Replacements in a minibinder against ribosomal protein uL24

Target, large ribosomal subunit protein uL24 from the Parcubacteria group: MNFRKGDRIKMMTGSDRGKAGAVLAAFPKERRIVAEGINVKKKHMRPRKQGQKGELVRMPMPFPASRAALVCGTCDKPTRVGRQSTEGGKARVCKKCGSTL

Starting binder, a helical minibinder of 94 residues: HEEYRLEMAAFFMEMFLRQQADKFGLNIKSPEEEERFQKFVRAVARFYLYRVEHGGIGEGAFEEFRKLAEDYGYNIDKDDFEYMMDFFYRFFHQ

Here is the predicted structure of the unmutated complex.
Amino acid sequence: MNFRKGDRIKMMTGSDRGKAGAVLAAFPKERRIVAEGINVKKKHMRPRKQGQKGELVRMPMPFPASRAALVCGTCDKPTRVGRQSTEGGKARVCKKCGSTL
Amino acid sequence: HEEYRLEMAAFFMEMFLRQQADKFGLNIKSPEEEERFQKFVRAVARFYLYRVEHGGIGEGAFEEFRKLAEDYGYNIDKDDFEYMMDFFYRFFHQ
Repeated sequence: MNFRKGDRIKMMTGSDRGKAGAVLAAFPKERRIVAEGINVKKKHMRPRKQGQKGELVRMPMPFPASRAALVCGTCDKPTRVGRQSTEGGKARVCKKCGSTL
Repeated sequence: HEEYRLEMAAFFMEMFLRQQADKFGLNIKSPEEEERFQKFVRAVARFYLYRVEHGGIGEGAFEEFRKLAEDYGYNIDKDDFEYMMDFFYRFFHQ
């Protein structure tokens, strides 16, 4: 899985197609990610105390990572991820501009 | 259940608790308070996952939680505890 917390992504398919946001969490084993403003569920909470109003909680839910493309911070476009081997492991690079992702 | 369950639970509990921080008295204004909050959230996630696997949120759970929260400097009353646990249960199991 090519996404890390803090990456900018754009949705390429699904009901959120065209939306962009920052990755908030990645779950590589499940091939799912959570991103800001994407797949947001509104959860109505019961009132805490008698006479108080219930509250709306907004929770971005996990979605399949395959629905998103990484947005390069340098060229500001959705891109495919290239990889280069280094002594510390693989580095991610933007296939459009060559910048480290 | 696995380390994935713990990490996912902690992530969503953090998001919930941050949205409700003022209402639970969880002011997080300094790097030290942030570190304490992160440790607290992981402890809450472990507490929750243990309880759902070993008899649920039943008798004595609030007192155990209250002591846990006190260790991190938080004073969360029984109503807020039950509200929290009800939200987590509905969120994770529905």

The site is mostly strand and loop. Its nonpolar side chains include L24, A25, F27, V34, M45, V57, M59, P60, M61 and P62, and its charged ones include E30, K41, K43, R46, R48, K49 and E55. The binder meets it with helices 1 and 4. Every structure and outcome here is a prediction, with no binding measurement behind it. Each step makes replacements in the incumbent, the best binder so far, and is judged against it.

Step 1. With M8→A and F16→I, both in helix 1, the variant probably binds about as well as the incumbent. A8 still reaches the target's F27. I16 gives up the ring's contacts with target M45 and V57 and settles against M59, while binder Q20 picks up M45. Smaller nonpolar side chains appear tolerable here. The starting binder stays the incumbent.

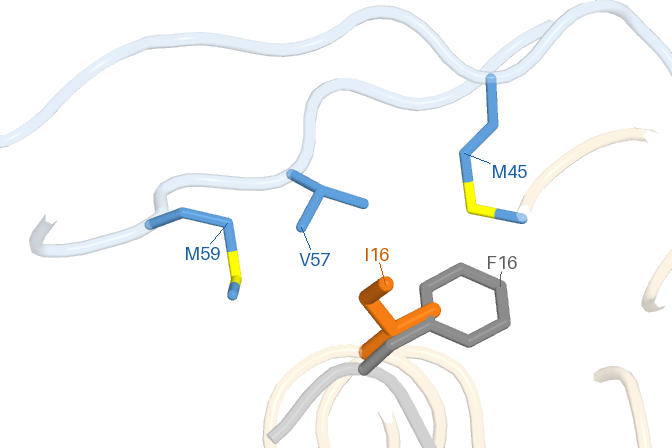
F16→I beside target M45, V57 and M59, with the old side chain gray, the new one orange and target residues blue. Here and below, any dashes link polar atoms that lie close in one sampled model; only those that persist from model to model count as bonds in the text.

Step 2. Q19→Y and Q20→R, in helix 1, seem to hurt predicted binding. In the incumbent, Q19 hydrogen-bonds to the target backbone at R58, and Q20 to target E55. The variant cannot be placed reliably, so its contacts are unknown. Losing the amide bonds or adding bulk could be responsible. Neither replacement is kept.

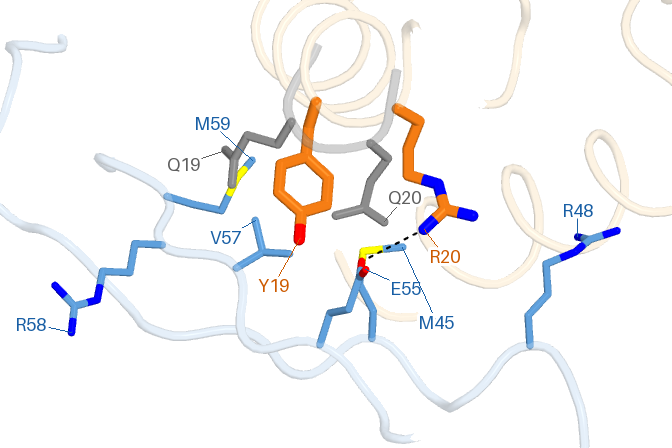
Q19→Y and Q20→R with target M45, R48, E55, V57, R58 and M59.

Step 3. Introducing Q20→H and F24→Q in helix 1 with D86→W in helix 4 sharply decreases predicted affinity. The old side chains supply a hydrogen bond to target E55, a ring against R48 and a salt bridge to R46, respectively. No dependable binding mode emerges, and blame cannot be divided, though tryptophan certainly cannot supply the negative charge. The incumbent stands.

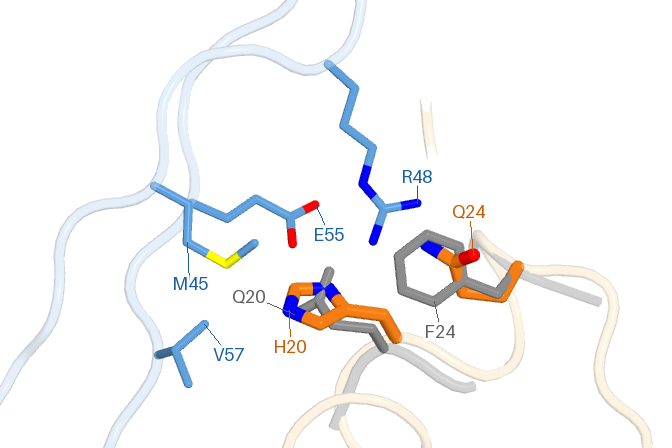
Q20→H and F24→Q, overlaid on the earlier design's pose, with target M45, R48, E55 and V57.

Step 4. Introduce E2→Q in helix 1 and Y83→F in helix 4, and the result is no real shift in computed binding. Position 2 has no lasting target contact either way. F83 lacks the hydroxyl that bonds to the target's R46 backbone, but it stays against M45 and R48 and also meets E55. That hydrogen bond looks dispensable. The variant is not carried forward.

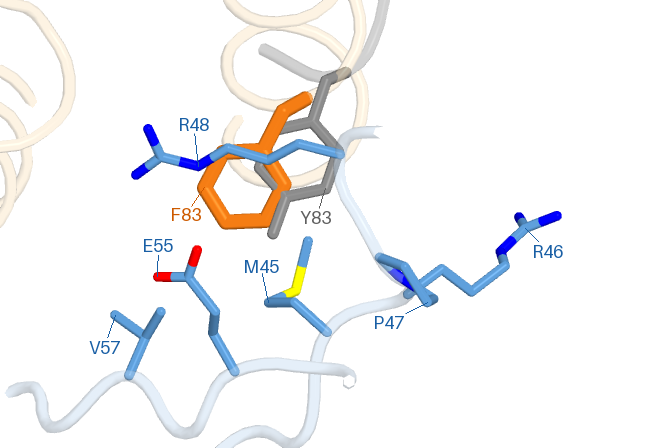
Y83→F with target M45, R46, P47, R48, E55 and V57.

Step 5. According to the model, D71→K in helix 3 and E82→I in helix 4 likely have little effect on binding. Neither position holds on to the target before or after, which fits their tolerating such different chemistry. A salt bridge appears elsewhere, between binder E3 and target K29, without evident benefit. The incumbent is unchanged.

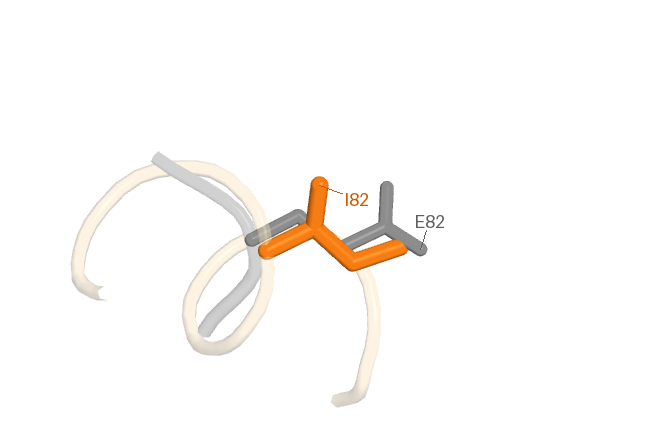
E82→I, with no target residue near enough to draw.

Step 6. Once Y4→W and K23→Y in helix 1 and D79→H in helix 4 are introduced, the binder is predicted to be neither tighter nor weaker. W4 keeps target E30 but loses F27. Y23 stays against target R48 while giving up the lysine's salt bridge to E55, and H79 only grazes R48. In this combination the bridge is apparently not essential. None of these is retained.

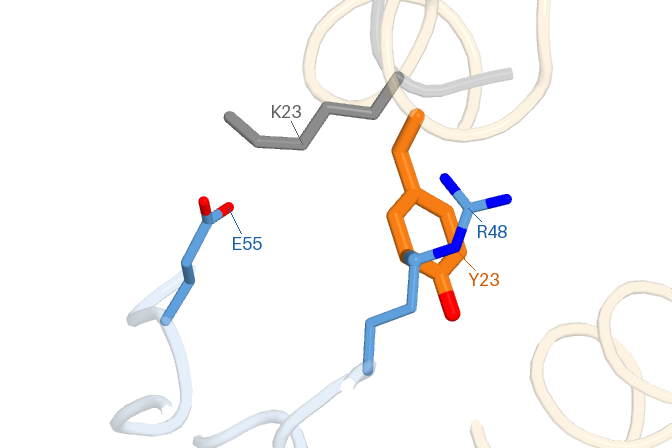
K23→Y with target R48 and E55.

Step 7. Versus the incumbent, the variant with F16→W in helix 1 and Y83→E in helix 4 is probably the weaker binder. Both original rings rest on target M45, with F16 also against V57 and Y83 against R48. The new placement is uncertain. Tryptophan may be too large, or glutamate may sit badly between nonpolar M45 and acidic E55. Both are dropped.

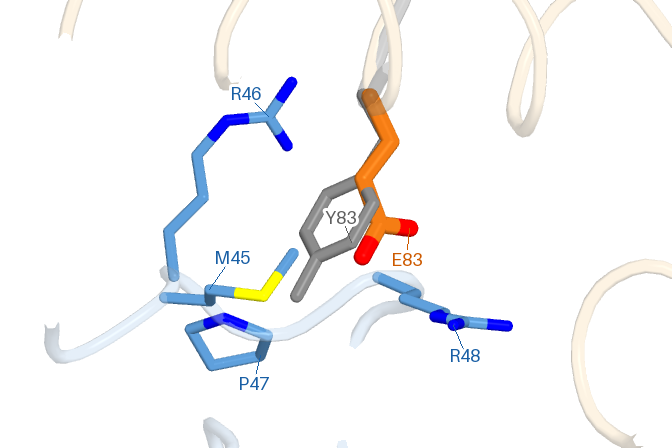
Y83→E, overlaid on the earlier design's pose, with target M45, R46, P47 and R48.

Step 8. F16→I in helix 1, with D79→S and F91→Y in helix 4, appears to weaken modelled binding. No trustworthy complex results. I16 is tolerated in step 1 and D79 has no stable target contact at this stage, so suspicion falls on position 91. Its ring lies against target K43, M59 and M61, where an added hydroxyl might lack room or a partner. The incumbent holds.

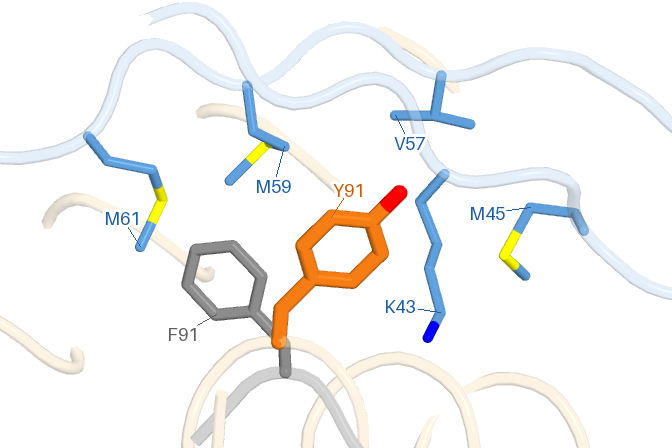
F91→Y with target K43, M45, V57, M59 and M61.

Step 9. Making Q19→L and K23→S in helix 1 and D80→E in helix 4 lowers predicted affinity. D80 only brushes target R48, and the variant's own contacts are unresolved. Leucine cannot reproduce Q19's hydrogen bond to the target's R58 backbone, and serine is probably too short to lie along R48 as lysine and tyrosine do. Either could matter, and the set is discarded.

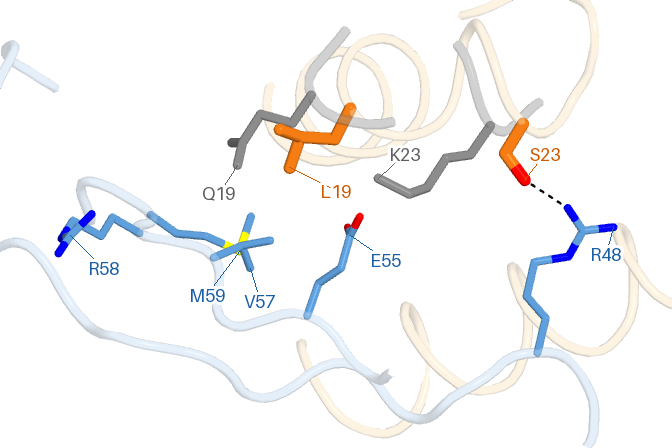
K23→S and Q19→L with target R48, E55, V57, R58 and M59.

Step 10. Put F11→M and Q20→M into helix 1, and computed binding stays about level. M11 keeps target V34 and trades L24 and A25 for F27, remaining on nonpolar surface. M20 lies against target E55 without the hydrogen bond. Loss of that bond alone is therefore an unlikely explanation for steps 2 and 3. The incumbent remains.

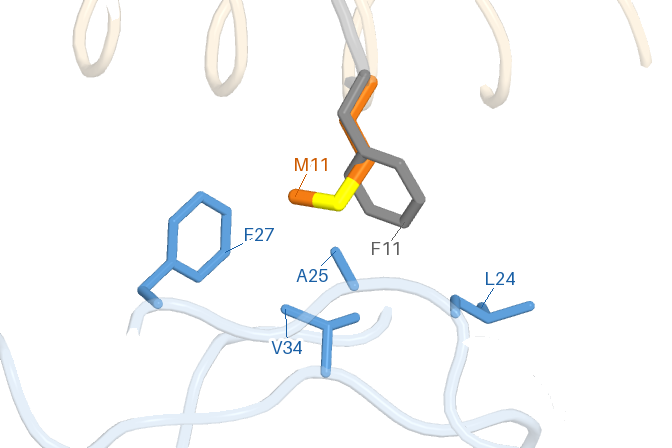
F11→M with target L24, A25, F27 and V34.

Step 11. In the model, Q19→N and F24→L in helix 1 with F91→Q in helix 4 likely diminish binding. The variant finds no convincing orientation. Asparagine may fall short of the target's R58 backbone, leucine offers R48 no aromatic face, and glutamine brings a polar group toward target M59 and M61. These possibilities cannot be separated, and nothing is kept.

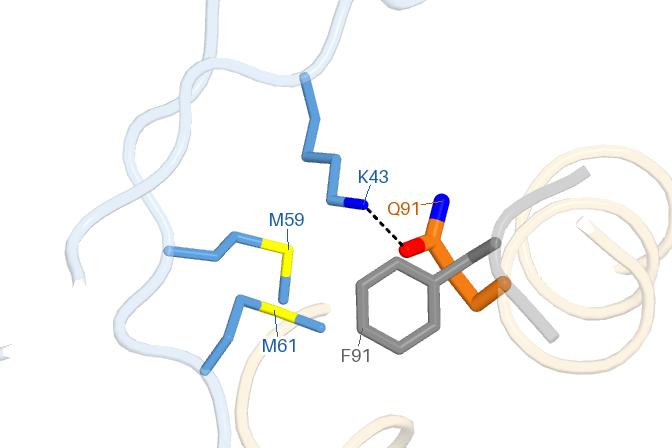
F91→Q with target K43, M59 and M61.

Step 12. With F12→N and K23→R in helix 1 and D86→Y in helix 4, the binder is expected to become weaker. Where it sits is unclear. R23 preserves the positive charge, so the likelier causes are a small polar residue replacing the ring against target M59 and P62, and the removal of the acid paired with target R46. The starting binder continues as incumbent.

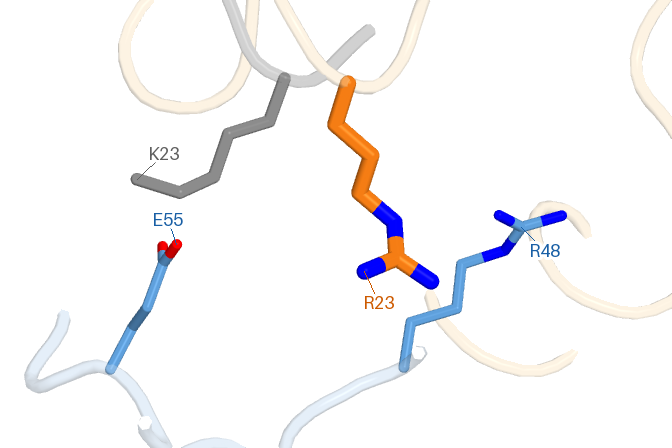
K23→R with target R48 and E55.

Step 13. Versus the incumbent, the variant with I57→K in a loop and R90→L in helix 4 is probably the stronger binder. Binder position 57 has no persistent target contact in either form. R90 has none either, but L90 nestles against target M45, and binder F16 and F87 gain M59, while a few other contacts lapse. Replacing a positive charge near target K43 with a nonpolar partner for M45 plausibly helps, though it is not tested alone. Both replacements enter the new incumbent.

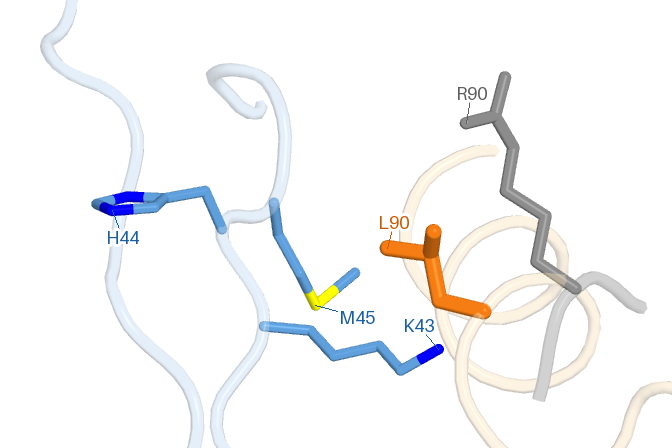
R90→L with target K43, H44 and M45.

Step 14. F11→Y in helix 1 and F91→H in helix 4 seem to hurt predicted binding badly. Y11 gains target M59 and a hydrogen bond to the P60 backbone but leaves L24. By now F91 contacts target K41, K43, V57 and M59, of which H91 keeps only M59. Binder F12, M15 and F16 also lose nonpolar contacts. The new hydrogen bond apparently cannot pay for the lost packing, and the variant is set aside.

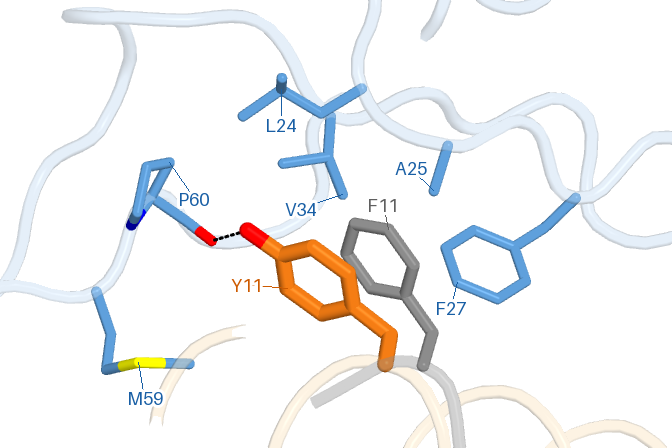
F11→Y with target L24, A25, F27, V34, M59 and P60.

Step 15. Introducing E7→R, M8→L and F12→L into helix 1 increases predicted affinity. Where E7 merely skims target F27, R7 lies against it and hydrogen-bonds to the A26 backbone. L8 keeps target F27 and P62, and L12 keeps M61 while exchanging P62 for M59. Leucine favors helices and suits this nonpolar surface, but no single replacement can take the credit. All three pass into the incumbent.

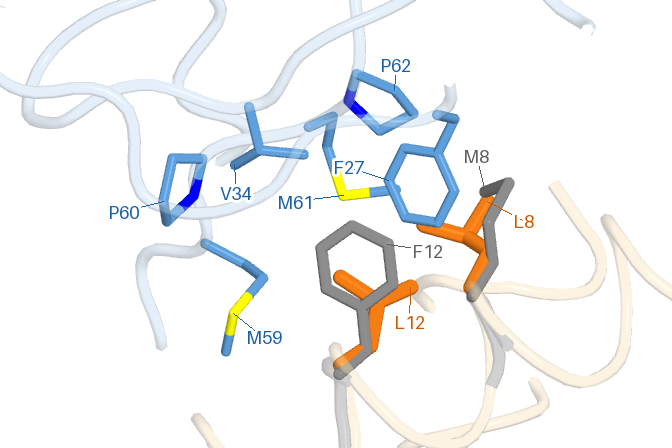
F12→L and M8→L with target F27, V34, M59, P60, M61 and P62.

Step 16. Introduce Y4→H and Q19→M in helix 1 with L90→T in helix 4, and computed binding declines steeply. H4 hydrogen-bonds to target E30 but loses F27, a loss also seen without penalty in step 6. M19 gives up the bond to the target's R58 backbone and makes only glancing contacts. T90 keeps target K43 but loses M45, and binder F16 comes away from M45 and V57. Positions 19 and 90 look the likelier causes. The incumbent stays.

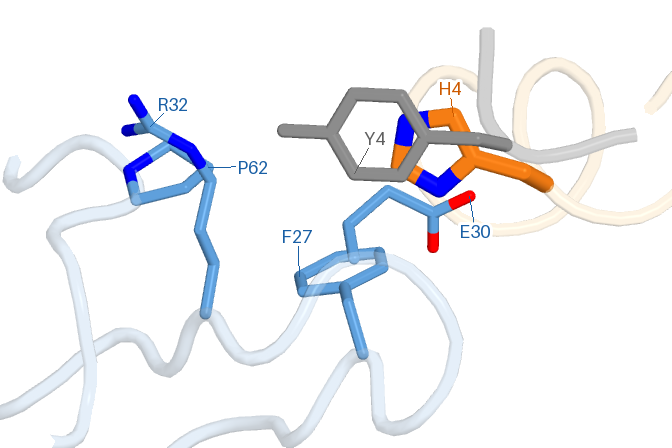
Y4→H with target F27, E30, R32 and P62.

Step 17. By the model's account, H1→S at the N-terminus and F92→M in helix 4 likely enhance binding. H1 has no regular partner, whereas S1 hydrogen-bonds to target E30. Position 92 makes no sustained target contact, so the contacts do not explain any part it plays. Elsewhere, binder F16 regains target M59 as L12 loses it, and the L90 backbone bonds to target K43. The pair is carried forward.

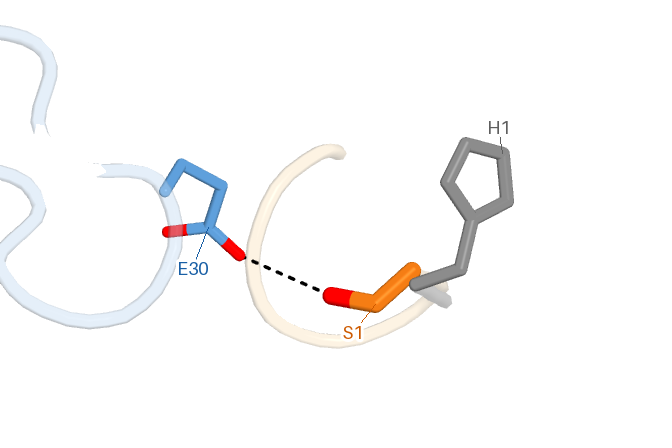
H1→S with target E30.

Step 18. Once P31→E in helix 2 and Y83→K in helix 4 are in place, predicted binding is much the same. Position 31 stays off the interface. K83 keeps target M45, loses R48, and turns the tyrosine's current hydrogen bond with E55 into a salt bridge. Binder E82 takes over from D80 in pairing with target R48, while binder K57 brings a like charge close to it. Gains and losses may cancel, and the incumbent is retained.

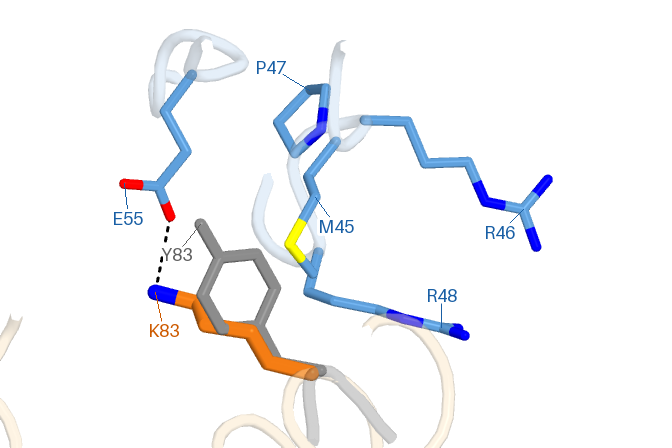
Y83→K with target M45, R46, P47, R48 and E55.

Step 19. Against the incumbent, the variant with Q38→E in helix 2 and D71→E in helix 3 is probably an equally good binder. Both are modest changes at positions that do not engage the target before or after. Neither is adopted.

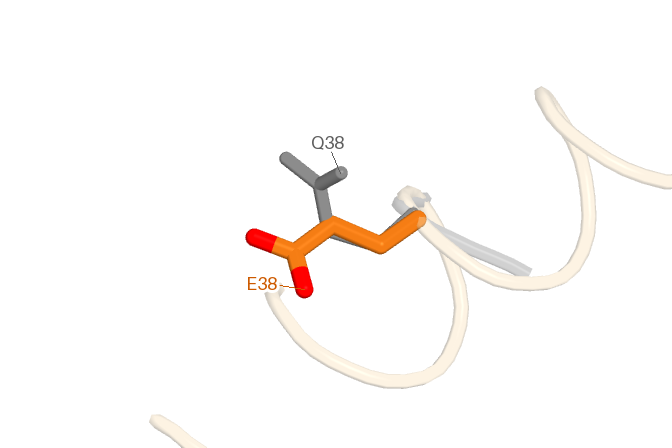
Q38→E, with no target residue close enough to show.

The best design overall comes from step 17 and carries H1→S, E7→R, M8→L, F12→L, I57→K, R90→L and F92→M. It is predicted to bind far better than the start, with a confidently modelled interface.

Final binder: SEEYRLRLAAFLMEMFLRQQADKFGLNIKSPEEEERFQKFVRAVARFYLYRVEHGGKGEGAFEEFRKLAEDYGYNIDKDDFEYMMDFFYLFMHQ

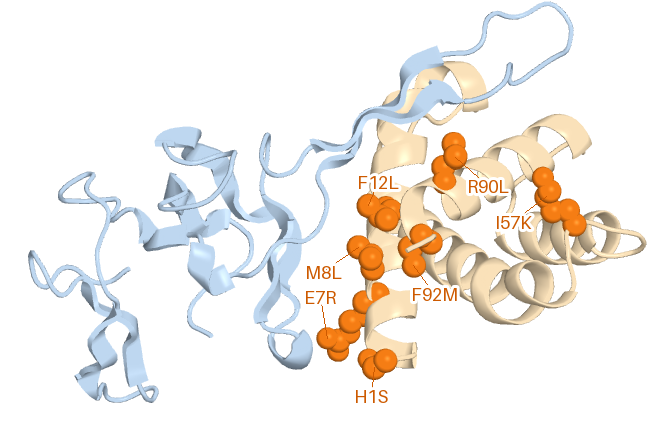
The final complex, with the target pale blue, the binder pale orange and side chains that differ from the start as orange spheres.

For this target, the predictions favor a broad nonpolar face across helices 1 and 4. Binder L8, F11, L12 and M15 cover the target surface formed by L24, A25, F27, V34 and M59 through P62, with Y4 and R7 alongside F27. Binder F16, F87, L90 and F91 gather around target M45, V57, M59 and the hydrocarbon stem of K43. Leucine suits positions 8, 12 and 90, and methionine at 11 or isoleucine at 16 can be tolerated. Position 83 accepts tyrosine, phenylalanine or lysine, each able to lie against target M45.

Around this face, the predictions favor matched polar groups: serine at 1 for target E30, glutamine at 19 for the R58 backbone, and aspartates at 77, 80 and 86 for K49, R48 and R46. The bonds from binder positions 20 and 23 to target E55 appear more negotiable.

Because replacements always come in groups, the cautions are inferences. Every variant that replaces binder Q19, F24, D86 or F91 is predicted to bind worse. The predictions also argue against polar side chains at 11, 12 and 90, tryptophan at 16 and an acid at 83, and against giving up nonpolar packing to gain a hydrogen bond.